Shaping a minibinder against an XRE family regulator

A tryptophan, with its broad aromatic ring, sat on a helix in the chosen site of an XRE family transcriptional regulator from Ligilactobacillus. Facing it was a minibinder of 93 residues.

Target sequence: MSVYKLRNRIRELRTEKNISQAQLASDTGISQQSLSFYEKGSRKPKIEAWQKLADYFGVSVGYLQGIEDKFEPVSELEHQKSHDAIWKGMAKTLRAASVGTIGWEEAYQDLKRYQRKSDELRFEEKQETQQRMFDLALQTFKRRESNEKR

Starting binder sequence: SFTDEEKVKIVKEFIDDNFDYLSEKTLGEILIALIALAVKEFDSDYTAEILERIAEKTDNEELKEAAEKAIEKGVSDKEIKAIKEVAKDMINN

This is the structural model for those sequences.
């Protein structure tokens, strides 16, 4: 009998996606019995199971474990790091030009290269958003179709 | 090589392409570098054109006011320093 159990977010995230434990088991390769124990807090997942579930839900392991309060999808965190690197590069280029370390032609070409990287990243983000919206719409359609066929 | 007119156009394009996407902290960091470049490379008239574009593109009222005041005062060292202080506040807040 445990006096304290760490409350994880496995059940919360699964129910938000409107999937059964059986479906989650099928999608992750984790047995349904293990998922039931994990959701109840009566059994701790090993790191490999935590990673599979975190990857499946698109969250950090810390968020899934209930340690972190802030929900932040892993893909958005990776995109933010890429944006930060581009902006730091632009600022460095401007600084180098301001002190004469590089000339205007080199600075212009560097800024154009950073701008192209930024455009590519924004395009990727737009495509990911559109795919998520499509997947949600398809899931909603399938749910409605199933209810109507009763 | 680039003429001063071409250089100013490049700076204005950089402002137009990027300022809407930057966080306030990152905007402050870029402003310090950009203002240093403009003061080094250009006379006061061209620097004023750059400041005007910054004032047009920013939602930060303190920055807009500092840029407009610098333009009005002929882009003096005092007013440029005031703009840099606004940018430092943007970085730290």
């Amino acid at each position: 009998m445990s006096v304290y159990k760490l409350r994880n977010r496995i059940r919360e995230l699964r129910t938000e996606k409107n999937i059964s434990q059986a479906q989650l088991a099928s999608d992750t390769g984790i047995s349904q019995q293990s998922l039931s124990f994990y959701e109840k807090g009566s059994r701790k997942p090993k790191i490999e199971a935590w990673q599979k579930l975190a990857d499946y839900f698109g969250v950090s392991v810390g968020y899934l474990q209930g340690i972190e309060d802030k929900f932040e999808p892993v893909s958005e965190l990776e995109h933010q790091k890429s944006h930060d690197a581009i902006w730091k590069g632009m600022a460095k280029t401007l600084r180098a030009a301001s002190v004469g370390t590089i000339g205007w032609e080199e600075a212009y070409q560097d800024l154009k290269r950073y701008q192209r990287k930024s455009d590519e990243l924004r395009f990727e983000e737009k495509q990911e958003t559109q795919q998520r919206m499509f997947d949600l719409a398809l899931q909603t359609f399938k749910r409605r179709e199933s209810n109507e066929k009763r | 090589s680039f003429t001063d007119e071409e250089k100013v156009k490049i700076v204005k394009e950089f402002i137009d392409d990027n300022f809407d996407y930057l966080s306030e902290k990152t905007l402050g960091e870029i402003l310090i570098a950009l203002i240093a470049l403009a003061v080094k490379e250009f006379d006061s008239d061209y620097t004023a054109e750059i400041l005007e574009r910054i004032a047009e593109k920013t939602d930060n009222e303190e920055l807009k006011e500092a840029a407009e005041k610098a333009i009005e005062k002929g882009v003096s060292d005092k007013e440029i320093k005031a703009i840099k202080e606004v940018a430092k506040d943007m970085i730290n807040n």

All structures and changes in binding described here were computed by a model, not measured.

That tryptophan was the target's W87, initially covered by binder residues L22 and T26. A second target tryptophan, W104, met the binder's F2, K7 and I10, among others, while binder F14 lay against the target's M90, L94 and L111. Each round made two substitutions in the best design so far, called the reference.

1. Provided D17T and A33F were present, the binder's hold on the target was predicted to tighten. On binder helix 2, A33 had touched target L94 and R95, and the larger phenylalanine reached A91 as well. On helix 1, D17 had only grazed target Q115 and R122, whereas threonine settled against Q115. The binder shifted, bringing its F14 onto target W87. Extra nonpolar contact plausibly helped, though neither substitution was tested alone. Both entered the reference.

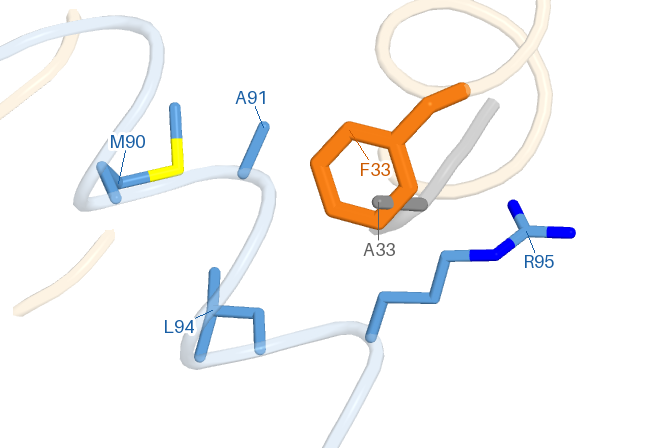
A33F beside target A91, L94 and R95, with the old side chain gray, the new one orange and target residues blue. Here and below, any dashes link polar atoms that lie close in one sampled model; the text goes by what most predictions agree on, which may be fewer bonds.

2. According to the prediction, F2L and F33V made the binder much worse at holding the target. Binder F2, in a loop, had rested on target E105 and Y108, and F33 on A91, L94 and R95. The variant could not be placed reliably, so its contacts were unknown, but the smaller side chains probably covered less than the rings had. The reference was kept.

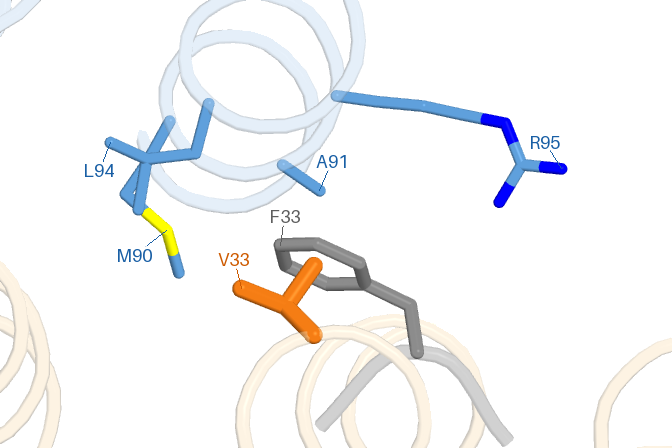
F33V laid onto the reference pose, near target A91, L94 and R95.

3. I10E and N18I appeared to impair predicted binding severely, and were discarded. Binder I10 had leaned on target Y108 and L111, while N18 had hydrogen-bonded to Q115 and S118 and, through backbone, to W87. No dependable pose emerged. A charge in a greasy patch could have been costly, as could isoleucine's inability to form side-chain hydrogen bonds.

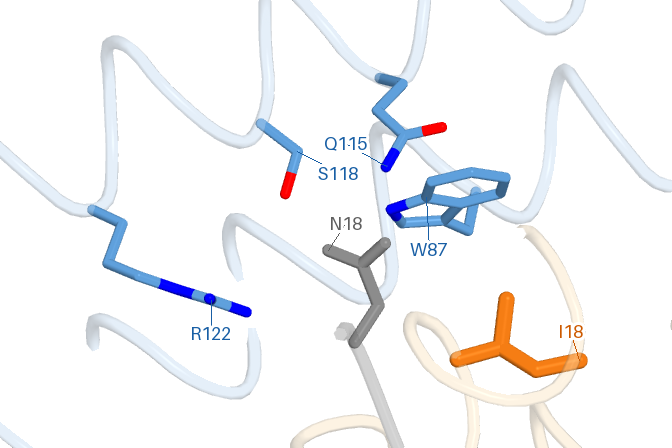
N18I with target W87, Q115, S118 and R122.

4. With I10L and F19L present, the binder's hold was expected to loosen greatly. Leucine at position 10 kept target Y108 and L111 and added W104. Further along helix 1, F19 had lain against target W87, but its replacement found no lasting partner, and binder I15 lost W87 too. Uncovering that tryptophan seemed the likelier cause. The reference stood.

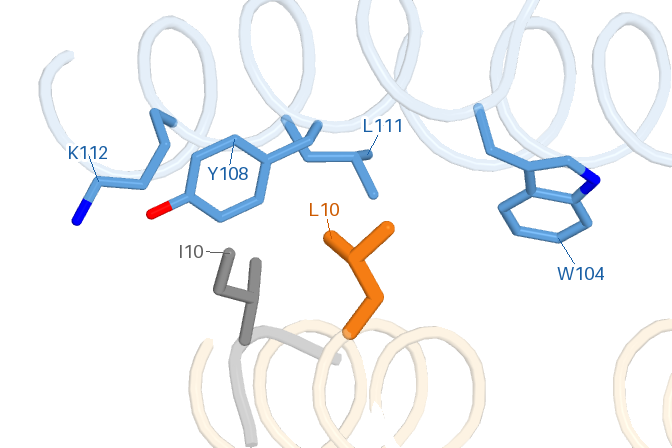
I10L among target W104, Y108, L111 and K112.

5. According to the prediction, I10A and L37V left the binder far less able to hold the target. Binder I10 had contacted target Y108 and L111, whereas L37, on helix 2, had merely brushed L94. The variant's placement was uncertain, but alanine was perhaps too short to fill the space left by isoleucine. Neither substitution was retained.

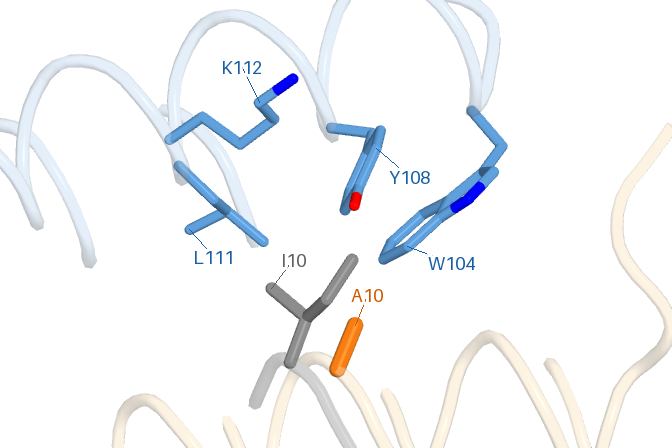
I10A facing target W104, Y108, L111 and K112.

6. T17N and N18S appeared to improve predicted binding to the target. Binder T17 had simply touched target Q115; asparagine hydrogen-bonded to it and also reached W87. Serine at position 18 stayed against W87 but gave up the hydrogen bonds of N18, so the bond to Q115 effectively passed to its neighbour. The pose shifted, and binder E13 gained contact with target L111 and a salt bridge to K112. The smaller serine may have let helix 1 seat itself better, although the credit belonged to the pair. This became the reference.

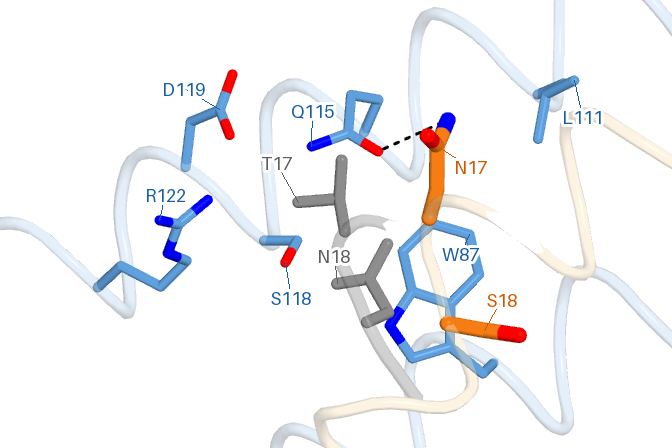
T17N and N18S near target W87, Q115, S118 and R122.

7. Once Y21H and S23H were present, the modelled hold loosened sharply. Both lay in the loop between binder helices 1 and 2. Y21 had touched target H83 and hydrogen-bonded to R122 and, through backbone, to Q80; S23 had hydrogen-bonded to D84. No trustworthy complex was found, possibly because histidine matched neither tyrosine's reach nor serine's compactness. The pair was dropped.

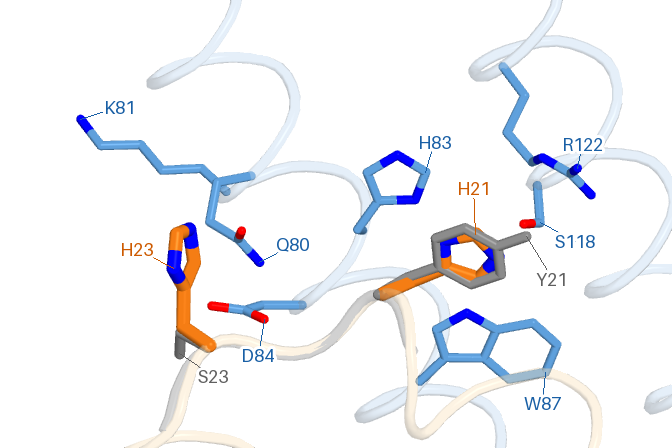
Y21H and S23H laid onto the reference pose, by target Q80, H83, D84 and R122.

8. According to the prediction, I10K and N17E made the binder much poorer at holding the target. Binder I10 had met target W104 and Y108, while lysine met Y108 and L111. Glutamate at position 17 kept the hydrogen bond to target Q115 and formed a salt bridge with R122, but left W87 and approached the negative D119. As the binder moved, its E13 lost target K112 and its F14 lost L94. Repulsion and lost packing may have outweighed the new salt bridge. The reference remained.

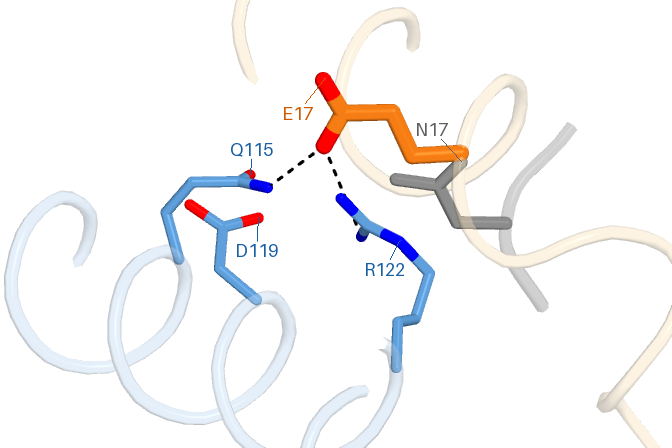
N17E with target Q115, D119 and R122, the old binder laid onto the new pose.

9. I10L and F14Y appeared to have little effect on predicted binding, and were not adopted. Position 10 kept target Y108 and exchanged W104 for A107 and L111. Binder F14 had nestled among target W87, M90, A91 and L94; tyrosine kept all but A91 and hydrogen-bonded to the backbone of W87. Binder E13 lost its salt bridge. The tolerance of leucine here pointed toward F19L as the trouble in round 4, although the reference had since changed.

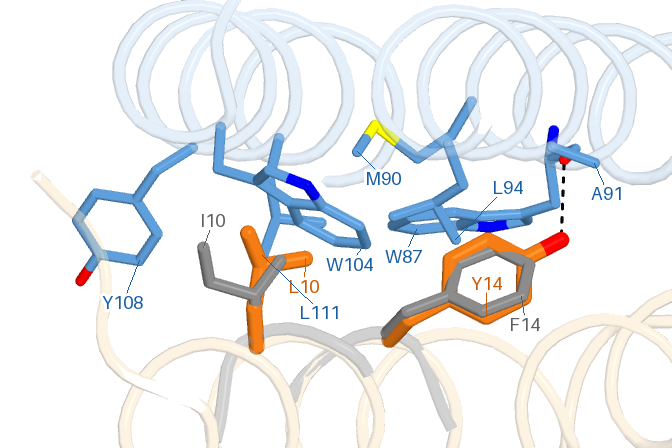
F14Y and I10L with target W87, M90, L94, W104 and Y108.

10. Provided K7T and Y21F were present, the binder's grip was predicted to stay about the same. On helix 1, K7 had rested on target W104, whereas threonine only skimmed L94, Y108 and L111. In a shifted pose, phenylalanine at position 21 lost the tyrosine's hydrogen bonds but kept target H83 and reached E125. This suggested that the ring mattered more than its hydroxyl. The reference was unchanged.

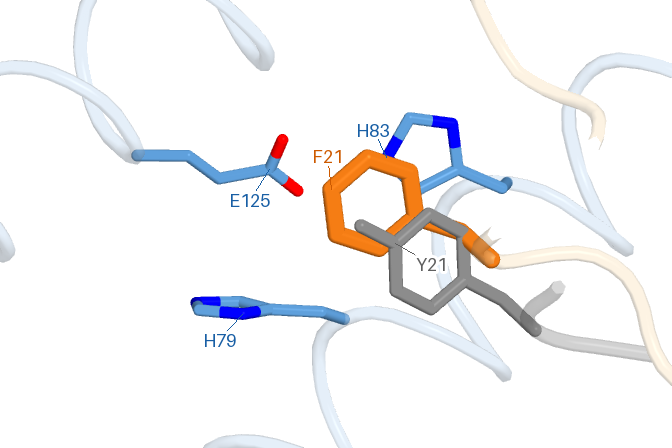
Y21F with target H79, H83 and E125, the old binder laid onto the new pose.

11. According to the prediction, I10M and E41K made the binder scarcely better or worse at holding the target. Flexible, nonpolar methionine kept target W104 and Y108 and added L94 and A107. On helix 2, E41 had hydrogen-bonded to target S98, and lysine bonded to that residue's backbone. Binder L37 lost target L94 and S98, so gains and losses may have cancelled. Neither substitution was carried forward.

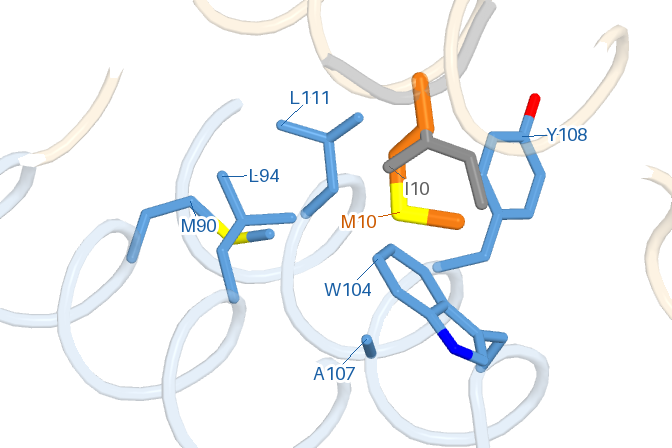
I10M among target L94, W104, A107 and Y108.

12. K7F and T26R appeared to impair computed binding greatly, and were set aside. Binder K7 had touched target W104, while T26, on helix 2, had hydrogen-bonded to D84 and lain against K88. With no reliable pose, the cause stayed open. Arginine might have been too long for threonine's place, or been repelled by K88.

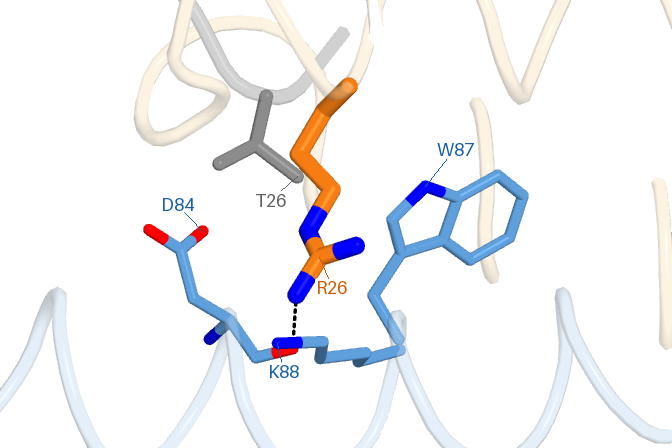
T26R beside target D84, W87 and K88.

13. With S18Q and Y21N in place, the hold was predicted to slacken markedly. Binder S18 had sat against target W87, and Y21 against H83 and R122. The new contacts could not be established. Glutamine may have crowded the tryptophan, and asparagine offered no ring to replace tyrosine's. The reference stayed.

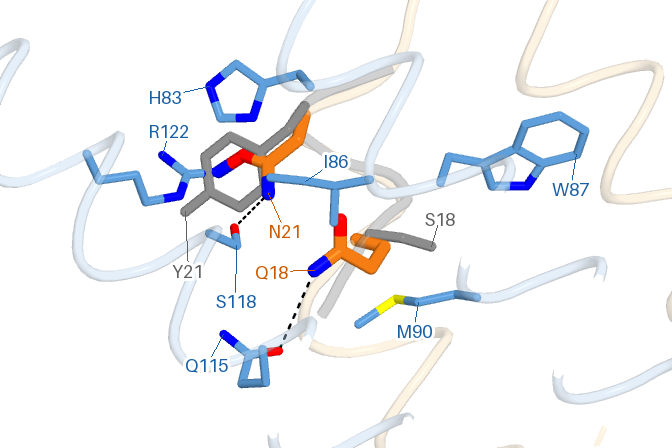
S18Q and Y21N near target H83, W87, Q115 and R122.

14. According to the prediction, S18L and S23D made the binder far worse at holding the target. The two serines had contacted target W87 and the Q80 and D84 pair, respectively. The variant had no convincing placement, but aspartate would presumably have repelled D84, and leucine may have been too bulky beside W87. Both were rejected.

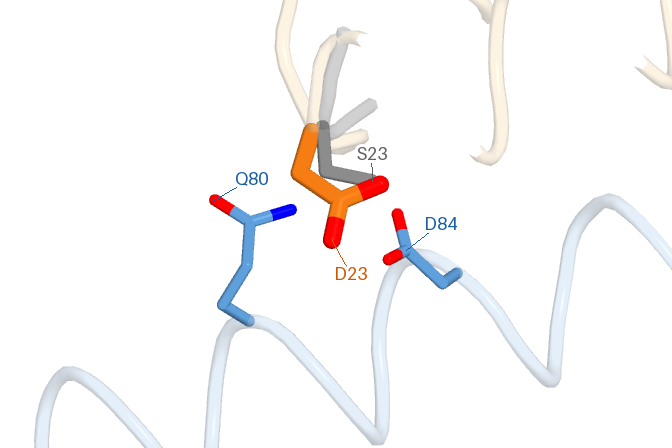
S23D laid onto the reference pose, next to target Q80 and D84.

15. F14V and Y21N appeared to weaken modelled binding drastically. The binder lost one ring from the target's W87, M90, A91 and L94, and another from H83 and R122, and no clear pose remained. Because Y21N had also featured in round 13, the harm could not be pinned on valine. The reference was retained.

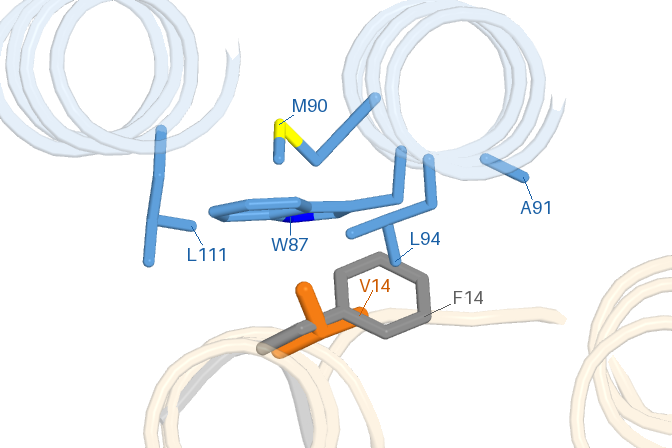
F14V laid onto the reference pose, among target W87, M90, A91 and L94.

16. Provided E29W and K40R were present, the binder's hold was expected to loosen a great deal. On helix 2, E29 had formed a salt bridge with target K88, while K40 had hardly reached S98 and V99. The variant's position was unresolved. Trading a charge pair for a bulky neutral ring seemed more damaging than exchanging two positive residues. Neither was kept.

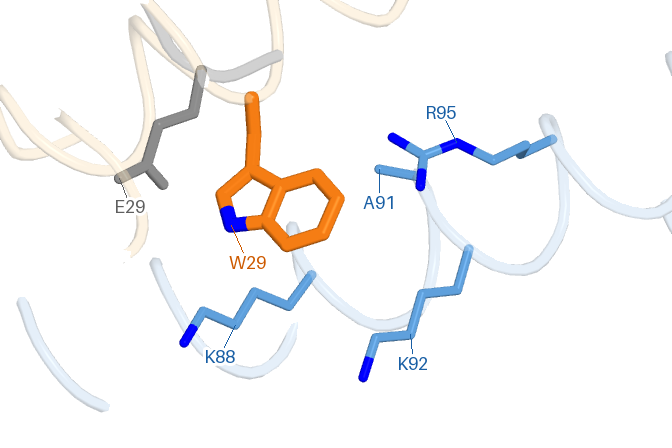
E29W near target K88, A91, K92 and R95.

The best design was the one from round 6, which carried D17N, N18S and A33F relative to the start. It was predicted to bind far better than the starting binder, with a confidently modelled interface.

Final binder sequence: SFTDEEKVKIVKEFIDNSFDYLSEKTLGEILIFLIALAVKEFDSDYTAEILERIAEKTDNEELKEAAEKAIEKGVSDKEIKAIKEVAKDMINN

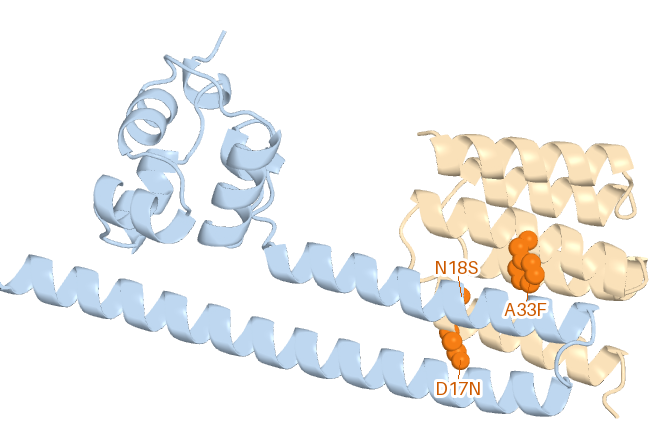
The final complex, with the target pale blue, the binder pale orange and side chains that differ from the start as orange spheres.

Taken together, and allowing for the pairing of substitutions, the predictions favored a binder that surrounded target W87 and covered the neighbouring M90, A91 and L94. That meant aromatic rings at binder positions 14 and 33, asparagine at 17 to bond with target Q115, and a small serine at 18. Binder position 10 suited a sizeable nonpolar side chain, whether isoleucine, leucine or methionine, against target Y108, and position 21 suited tyrosine or phenylalanine against target H83. Around this core, the favored design kept binder S23 and T26 as hydrogen-bond partners for target D84, and binder E13 and E29 opposite target K112 and K88.

The predictions disfavored binders that lost the rings at positions 2, 14, 19, 21 or 33, put a charge or alanine at 10, or placed isoleucine, leucine or glutamine at 18. They also went against designs with bulky residues at 23, 26 or 29, or with an acidic side chain next to the target's D84 or D119.